The target is a cytochrome c from Kordiimonadales, a member of a family of heme proteins that carry electrons. Its binding site spans helices and neighboring loops, and it mixes basic side chains with nonpolar surface.

Target sequence: MKAEKKNSILKYTAALGAVSASLYLLSYYEAQTLPDMTLHPQNPDLVQRGQVLYSQYCAGCHGDNLEGQPGWQEKKALERRRAPPLDATGKAWRHSDKSLFIMTKFGVHALEGMGTLNSDMPAFEDTLKDEEIVAVLSYVESTWPKGDTDERENTSGPE

The starting design is an 84-residue helical minibinder: MSPEERLNEYVDDDDILFLLSAGLDPERKRRESRKVLRKMRRAARRDPEVKRFILEMLRRARANALTPSQRAHLAWAIREVRGA

The two are predicted to dock like this:
Amino acid sequence: MKAEKKNSILKYTAALGAVSASLYLLSYYEAQTLPDMTLHPQNPDLVQRGQVLYSQYCAGCHGDNLEGQPGWQEKKALERRRAPPLDATGKAWRHSDKSLFIMTKFGVHALEGMGTLNSDMPAFEDTLKDEEIVAVLSYVESTWPKGDTDERENTSGPE
Amino acid sequence: MSPEERLNEYVDDDDILFLLSAGLDPERKRRESRKVLRKMRRAARRDPEVKRFILEMLRRARANALTPSQRAHLAWAIREVRGA
């Protein structure tokens, strides 16, 4: 009885350890995945909130009219990058909602790791909540021509 | 010219940023990523120092990958450039 009880306790302890390790790895994996940050450029309340936040946090660099800074197309790789336009004349519309969110939340340097792009775009993770980043980017997307906003996520794949 | 400046004759900064971020949503962006990689492969074939620069950039980006899909995408990009 004593030896069988010790064996059962050992099996039970080992099973709890395996389950705990599996739950830890699952939690770790889920913590590494990003939330789905779909933008809503046709939601007028969200867009209005996004416009206010854009004026407060983004317009200083990207312009009150999303026009970017003069000389943003200059091809000098060794100098700091000027803020590009966020309207349809720039290239922001090429990026997925998720990419735009990540670049805003974590900054460009989080994606590259070596400062190659010399971007002054800050990380907003400690400045804006996730829903505020979604609001700002929803406002930005709302200024793009309707065809661009309707197709940029759906035309790149089935998909 | 630095290797970075020589690379920028083939790809602009938005191309680089697009390639680094495309793995966050790879199914929708694979075709455009291939277009950028073709340009980087041309640069790498012509200039070994640029090849080393591209590979170092991609390897550091992979180390900072935020999702498993982004990590896999960057591993693919590294293989494509290494094979140039």
């Amino acid at each position: 009885m004593k030896a069988e009880k010790k064996n059962s306790i050992l099996k039970y302890t080992a099973a709890l350890g395996a389950v705990s390790a599996s739950l830890y790895l699952l939690s770790y994996y889920e913590a590494q995945t990003l939330p789905d940050m779909t933008l809503h450029p046709q939601n007028p309340d969200l867009v209005q909130r996004g416009q206010v936040l854009y004026s407060q946090y983004c317009a200083g660099c990207h312009g009150d009219n999303l026009e970017g800074q003069p000389g943003w197309q200059e091809k000098k790789a060794l100098e700091r990058r000027r803020a590009p336009p966020l309207d349809a004349t720039g290239k922001a519309w090429r990026h997925s909602d998720k990419s735009l969110f990540i670049m805003t939340k974590f900054g460009v340097h989080a994606l590259e790791g070596m400062g190659t792009l010399n971007s002054d775009m800050p990380a907003f993770e400690d400045t804006l909540k996730d829903e505020e980043i979604v609001a700002v980017l929803s406002y930005v997307e709302s200024t793009w021509p309707k065809g661009d906003t309707d197709e940029r996520e759906n035309t790149s794949g089935p998909e | 010219m630095s290797p970075e400046e020589r690379l920028n004759e083939y790809v602009d900064d938005d191309d680089i940023l697009f390639l680094l971020s495309a793995g966050l949503d790879p199914e929708r962006k694979r075709r455009e990523s291939r277009k950028v990689l073709r340009k980087m492969r041309r640069a790498a074939r012509r200039d070994p120092e640029v090849k080393r620069f591209i590979l170092e950039m991609l390897r550091r980006a992979r180390a900072n990958a935020l999702t498993p899909s982004q990590r896999a995408h960057l591993a693919w990009a590294i293989r494509e450039v290494r094979g140039a």

The binder's second helix lies across the site. Near the start of that helix, binder Asp12, Asp13 and Asp15 form salt bridges with target Lys91, Arg81 and Arg94, respectively. Further along, binder Leu17, Leu20 and Leu24 rest against the target. All structures here, and the effect of every edit, are inferred by computation rather than measured. Each step edits the parent sequence, meaning the best design so far, and is compared with it.

## Step 1: R60D

The predicted affinity conferred by R60D roughly equals that of the parent sequence. Arg60, in the binder's fourth helix, lies against target Gly113 and Met114. Aspartate keeps both contacts and hydrogen-bonds to the backbone of those residues, but it brings a negative charge close to target Glu112. Binder Met57 also loses touch with target Met114. The gains and costs may cancel, and the edit is not kept.

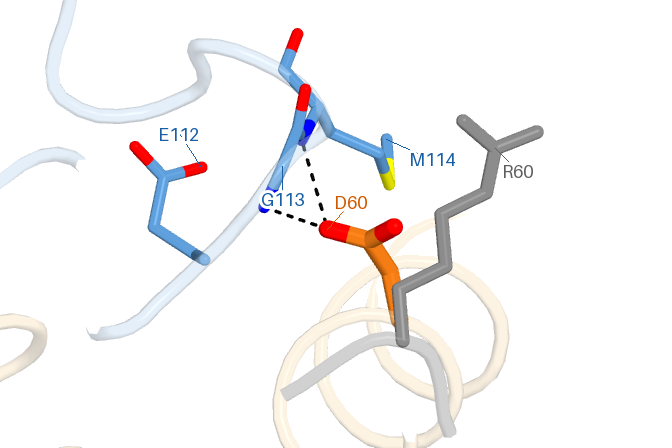
R60D beside target Glu112, Gly113 and Met114, with the old side chain in gray, the new one in orange and target residues in blue. In every panel, a dashed line is a polar contact in that particular model; the text counts only contacts that most of the models share.

## Step 2: L66F

Engineered into the parent sequence, L66F is predicted to tighten binding. Leu66 sits in a binder loop and contacts only target Ile102. Phenylalanine keeps that contact and also reaches target Phe106, Ala110 and Leu111. The larger ring probably helps by shielding more of this nonpolar helical surface from water. The edit is carried forward.

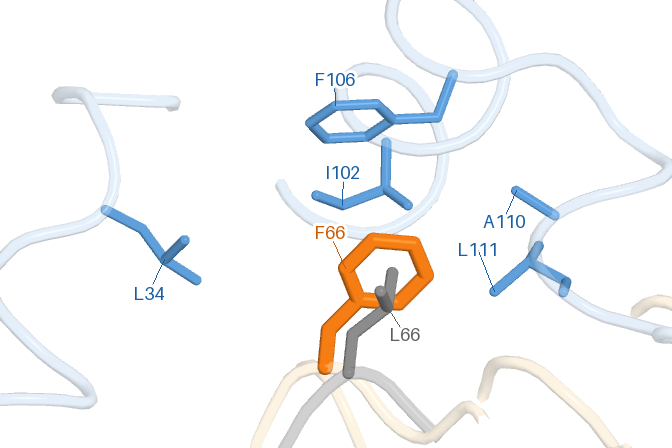
L66F with target Ile102, Phe106, Ala110 and Leu111.

## Step 3: S21Q, R31M and R60N

For the binder carrying S21Q, R31M and R60N, the modelled association is disfavored relative to the parent sequence. In the second helix, binder Ser21 makes a backbone hydrogen bond to target Ser99 and touches target Leu111. Glutamine contacts both, along with target His95, but lacks the bond.

Binder Met31 gives up the arginine's faint contact with target Glu159, while Asn60 stays against target Met114. Elsewhere, binder Glu5 gains target Ala77 and binder Lys29 leaves target Ser96. The lost hydrogen bond may contribute, but the edits cannot be judged separately. None is kept.

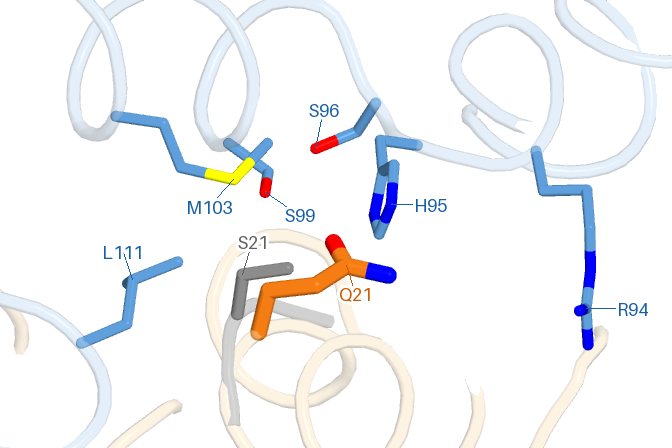
S21Q with target His95, Ser99, Met103 and Leu111.

## Step 4: D25S and K29R

The predicted affinity conferred by D25S and K29R trails that of the parent sequence by a wide margin. Both positions lie in the loop after the binder's second helix. In the parent, Asp25 and Lys29 touch target Ser96, and Lys29 also meets target Thr155 and hydrogen-bonds to the backbone of target Arg152.

The edited binder cannot be placed reliably on the target, so there are no new contacts to interpret. This loop appears sensitive, although either edit could be responsible. Both are dropped.

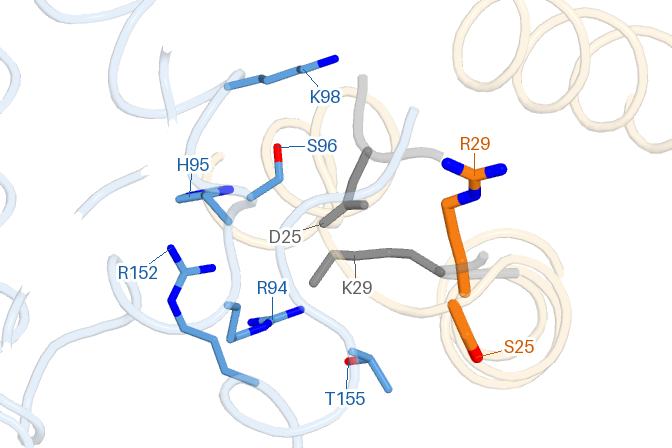
D25S and K29R with target Ser96, Lys98, Arg152 and Thr155.

## Step 5: F53N

Introduced into the parent sequence, F53N leaves predicted binding about the same. Phe53, in the binder's fourth helix, rests on target Met114 and Thr116. The smaller, polar asparagine makes no lasting contact, and binder Met57 also lets go of target Met114. The ring therefore seems to contribute little, which shows that a residue can touch the target without being needed there. The parent is unchanged.

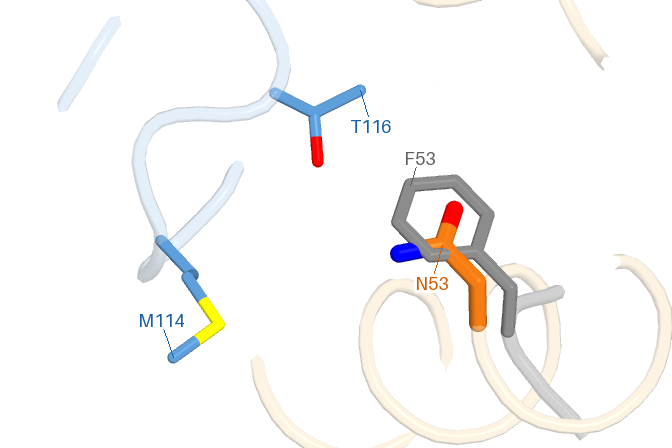
F53N with target Met114 and Thr116.

## Step 6: D13E, F18W and K29E

For the binder carrying D13E, F18W and K29E, the computed association is less favorable than for the parent sequence. The two edits in the second helix keep their neighbors. Glu13 lies against target Arg81 and Leu117, forming a salt bridge with the arginine, and Trp18 takes over the packing against target Arg94 and His95.

The binder loop changes more. Glu29 hydrogen-bonds to the backbone of target Ser96 but loses the lysine's contacts with target Arg152 and Thr155, while binder Arg28 gains contact with Ser96. The charge reversal is a plausible cause, though this step does not isolate it. The edits are discarded.

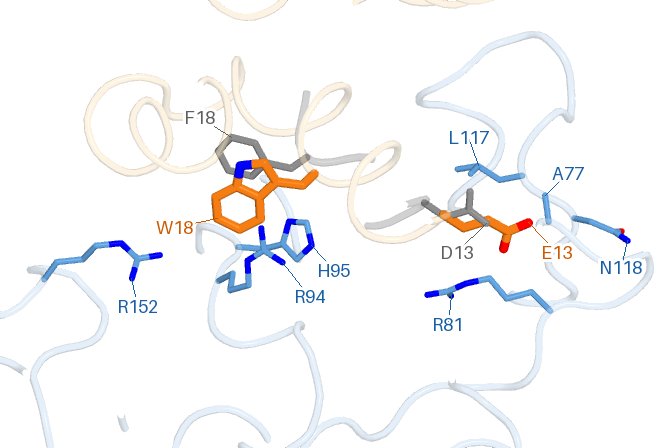
D13E and F18W with target Arg81, Arg94, His95 and Leu117.

## Step 7: N8L and F18Y

The predicted affinity conferred by N8L and F18Y exceeds that of the parent sequence. In the binder's first helix, Asn8 only grazes target Lys76, whereas leucine settles against target Ala77. Binder Tyr18 keeps the ring's packing against target Arg94 and His95.

Nearby, binder Asp14 exchanges a salt bridge with target Arg81 for one with Arg94 and gains a hydrogen bond to target His95. Binder Glu4 also reaches target Ala77, while binder Lys29 leaves target Ser96. The benefit could come from the new nonpolar contact, the rearranged polar contacts or both. The two edits are carried forward together.

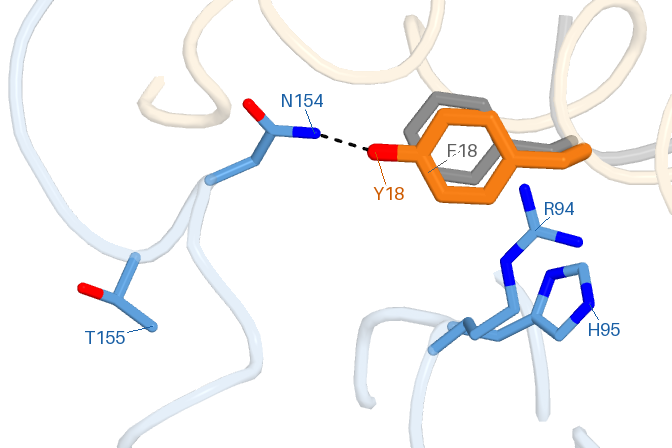
F18Y with target Arg94, His95, Asn154 and Thr155.

## Step 8: M57P, F66Y and Q70V

Engineered into the parent sequence, M57P, F66Y and Q70V are predicted to loosen binding greatly. Beforehand, binder Met57 touches target Met114 and Thr116, Phe66 covers the target's nonpolar patch, and Gln70, in the fifth helix, brushes target Leu111.

No dependable model of the new complex emerges, so contacts cannot explain the loss. Proline lacks a backbone amide hydrogen and may disrupt the binder's fourth helix, and tyrosine brings a hydroxyl to a nonpolar surface. Both explanations are conjecture, and none of the edits is kept.

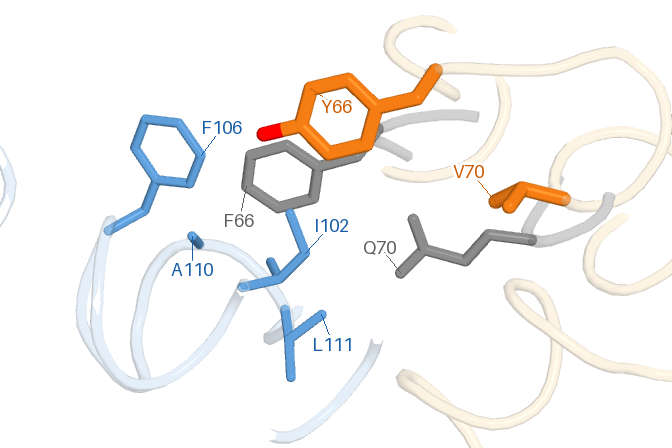
F66Y and Q70V with target Ile102, Phe106, Ala110 and Leu111.

## Step 9: S21Q, E32Q and F66Y

For the binder carrying S21Q, E32Q and F66Y, the modelled association is strongly disfavored relative to the parent sequence. Binder Tyr66 touches target Phe106 and His109, giving up Ile102, Ala110 and Leu111. Binder Gln21 keeps the backbone hydrogen bond to target Ser99 this time, but trades target Leu111 for Met103. Position 32, in the binder's third helix, only skims target Arg94 with either side chain.

Elsewhere, binder Asp14 loses its bonds to target Arg94 and His95, and binder Leu17 leaves that histidine. New links form from binder Glu4 to target Thr116 and from binder Asp13 to target Lys75. The cost of burying a hydroxyl may shift the ring across its patch, but F66Y is not tested alone. The parent stands.

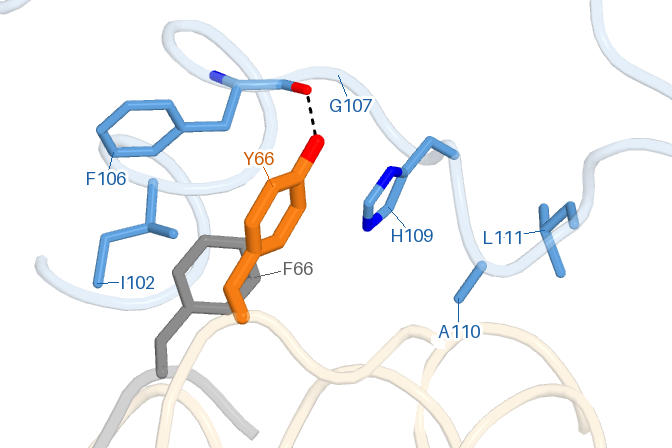
F66Y with target Ile102, Phe106, His109, Ala110 and Leu111.

## Step 10: K29E

The predicted affinity conferred by K29E falls far below that of the parent sequence. In this parent, binder Lys29 lies against Ser156 and Glu159 in the target's acidic tail. Glutamate leaves the tail and hydrogen-bonds to target Ser96, and binder Leu17 loses contact with target His95.

Repulsion from the tail is a reasonable inference and agrees with step 6. Charge may not be the whole explanation, since arginine here also fares badly, albeit alongside D25S. Lysine stays.

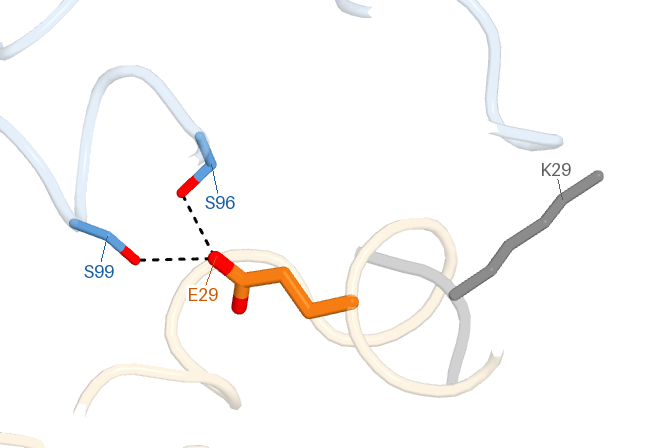
K29E near target Ser96 and Ser99, with the old binder laid onto the new pose.

## Step 11: E4L, R46A and A75L

Built into the parent sequence, E4L, R46A and A75L tighten predicted binding. Leu4, in the binder's first helix, touches target Ala77 and Thr116 as the glutamate does, and a nonpolar side chain may suit these uncharged neighbors better. Binder positions 46 and 75, in the third and fifth helices, have no persistent target contact before or after.

Binder Ser21 gains another hydrogen bond to target Ser99. Meanwhile, binder Leu17 loses target His95 and Met103, and binder Met57 eases off target Thr116. These mixed changes do not clearly explain the gain, and effects on the binder's own fold are possible. All three edits are carried forward.

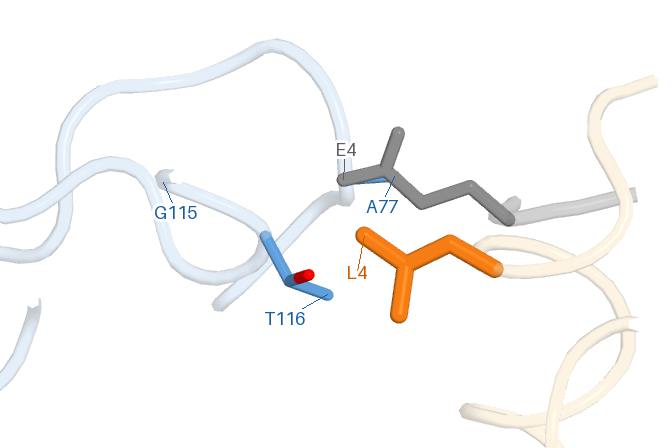
E4L with target Ala77, Gly115 and Thr116.

## Step 12: S21G

For the binder carrying S21G, the computed association is on par with the parent sequence. Glycine gives up the serine's hydrogen bonds to target Ser99 and retains only faint contact with that residue and target Leu111. Binder Leu17 regains target Met103. Either those bonds are worth little or the recovered packing offsets them. The parent keeps serine.

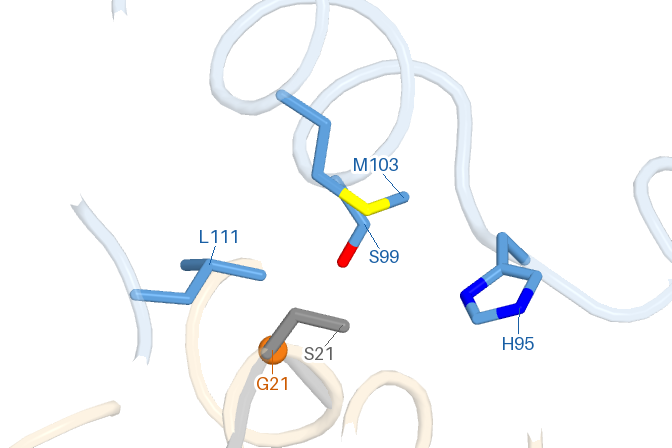
S21G with target Ser99, Met103 and Leu111.

## Step 13: M57F

The predicted affinity conferred by M57F trails that of the parent sequence. Binder Met57 now hardly reaches target Thr116, while phenylalanine presses against both it and target Glu112. Binder Leu8 gains a backbone hydrogen bond to target Lys75, and binder Lys29 loses target Thr155. A rigid ring beside a charged side chain may fit poorly or nudge the binder out of position, so added contact need not help. The edit is dropped.

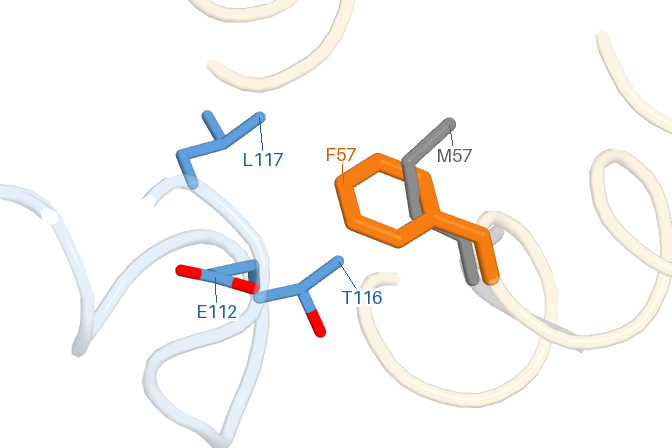
M57F with target Glu112, Thr116 and Leu117.

## Step 14: E5Y and R28L

Engineered into the parent sequence, E5Y and R28L are expected to preserve binding at about the same level. In the first helix, binder position 5 moves from target Ala77 to Lys75. In the loop, binder Arg28 hydrogen-bonds to the backbone of target Arg94 and touches target Ser96, but sits near the positive charge of target Arg152. Leucine removes both the contacts and the likely repulsion, which may balance out. Binder Leu17 again picks up target Met103. Neither edit is kept.

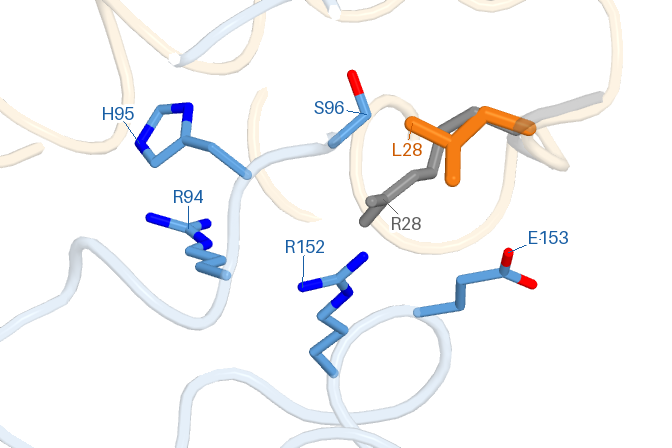
R28L with target Arg94, Ser96 and Arg152.

## Step 15: E32K and R60Y

For the binder carrying E32K and R60Y, the predicted association is disfavored relative to the parent sequence. Binder Glu32 has no stable target contact, whereas lysine comes just within reach of target Arg94. Binder Tyr60 keeps target Met114 and adds packing and a hydrogen bond to the backbone of target Gly113. However, binder Leu8 leaves target Ala77 and binder Lys29 leaves target Thr155. Those losses, or the new positive charge near an arginine, may outweigh the local gain. Both edits are discarded.

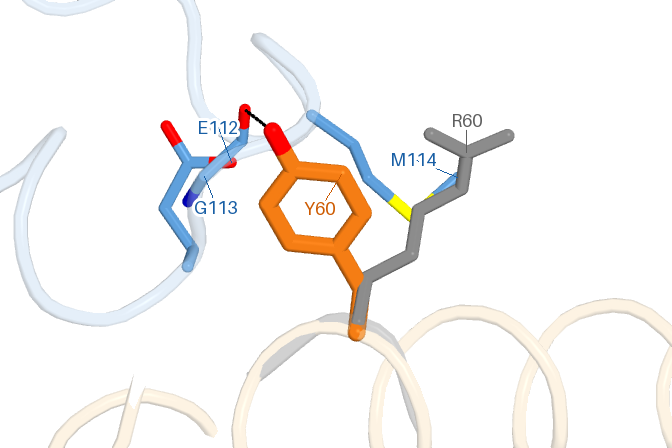
R60Y with target Glu112, Gly113 and Met114.

## The resulting design

The best design is that of step 11, which carries E4L, N8L, F18Y, R46A, L66F and A75L. Its predicted binding is far better than that of the starting design, and its interface is modelled with confidence.

Final sequence: MSPLERLLEYVDDDDILYLLSAGLDPERKRRESRKVLRKMRRAARADPEVKRFILEMLRRARANAFTPSQRAHLLWAIREVRGA

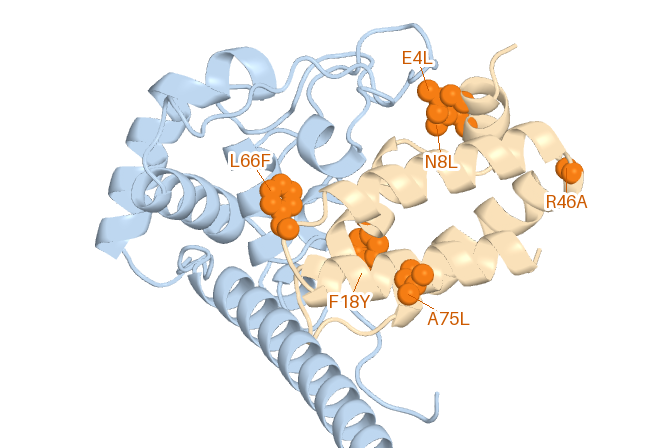
The whole final complex, with the target in pale blue, the binder in pale orange and side chains that differ from the start as orange spheres.

## What this target wants

The predictions favor a binder whose second helix carries the core of the interface. Acidic side chains at binder positions 12 to 15 face target Arg81, Lys91 and Arg94, leucines at 17, 20 and 24 supply packing, and an aromatic ring at 18 lies against target Arg94 and His95. Most of this core is never varied, so its importance is inferred from contacts.

The clearest preferences are phenylalanine at binder position 66, on the nonpolar patch around target Ile102 and Phe106, and lysine at binder position 29, by the target's tail. Leucines at binder positions 4 and 8, against target Ala77, and tyrosine at 18 are favored as parts of combined edits. Binder positions 21, 28, 53 and 60 each tolerate at least one substitution without benefit.

The predictions argue against glutamate at binder position 29 and phenylalanine at 57. With less certainty, because they appear only alongside other edits, they also disfavor tyrosine at 66, glutamine at 21, proline at 57 and the pairing of D25S with K29R.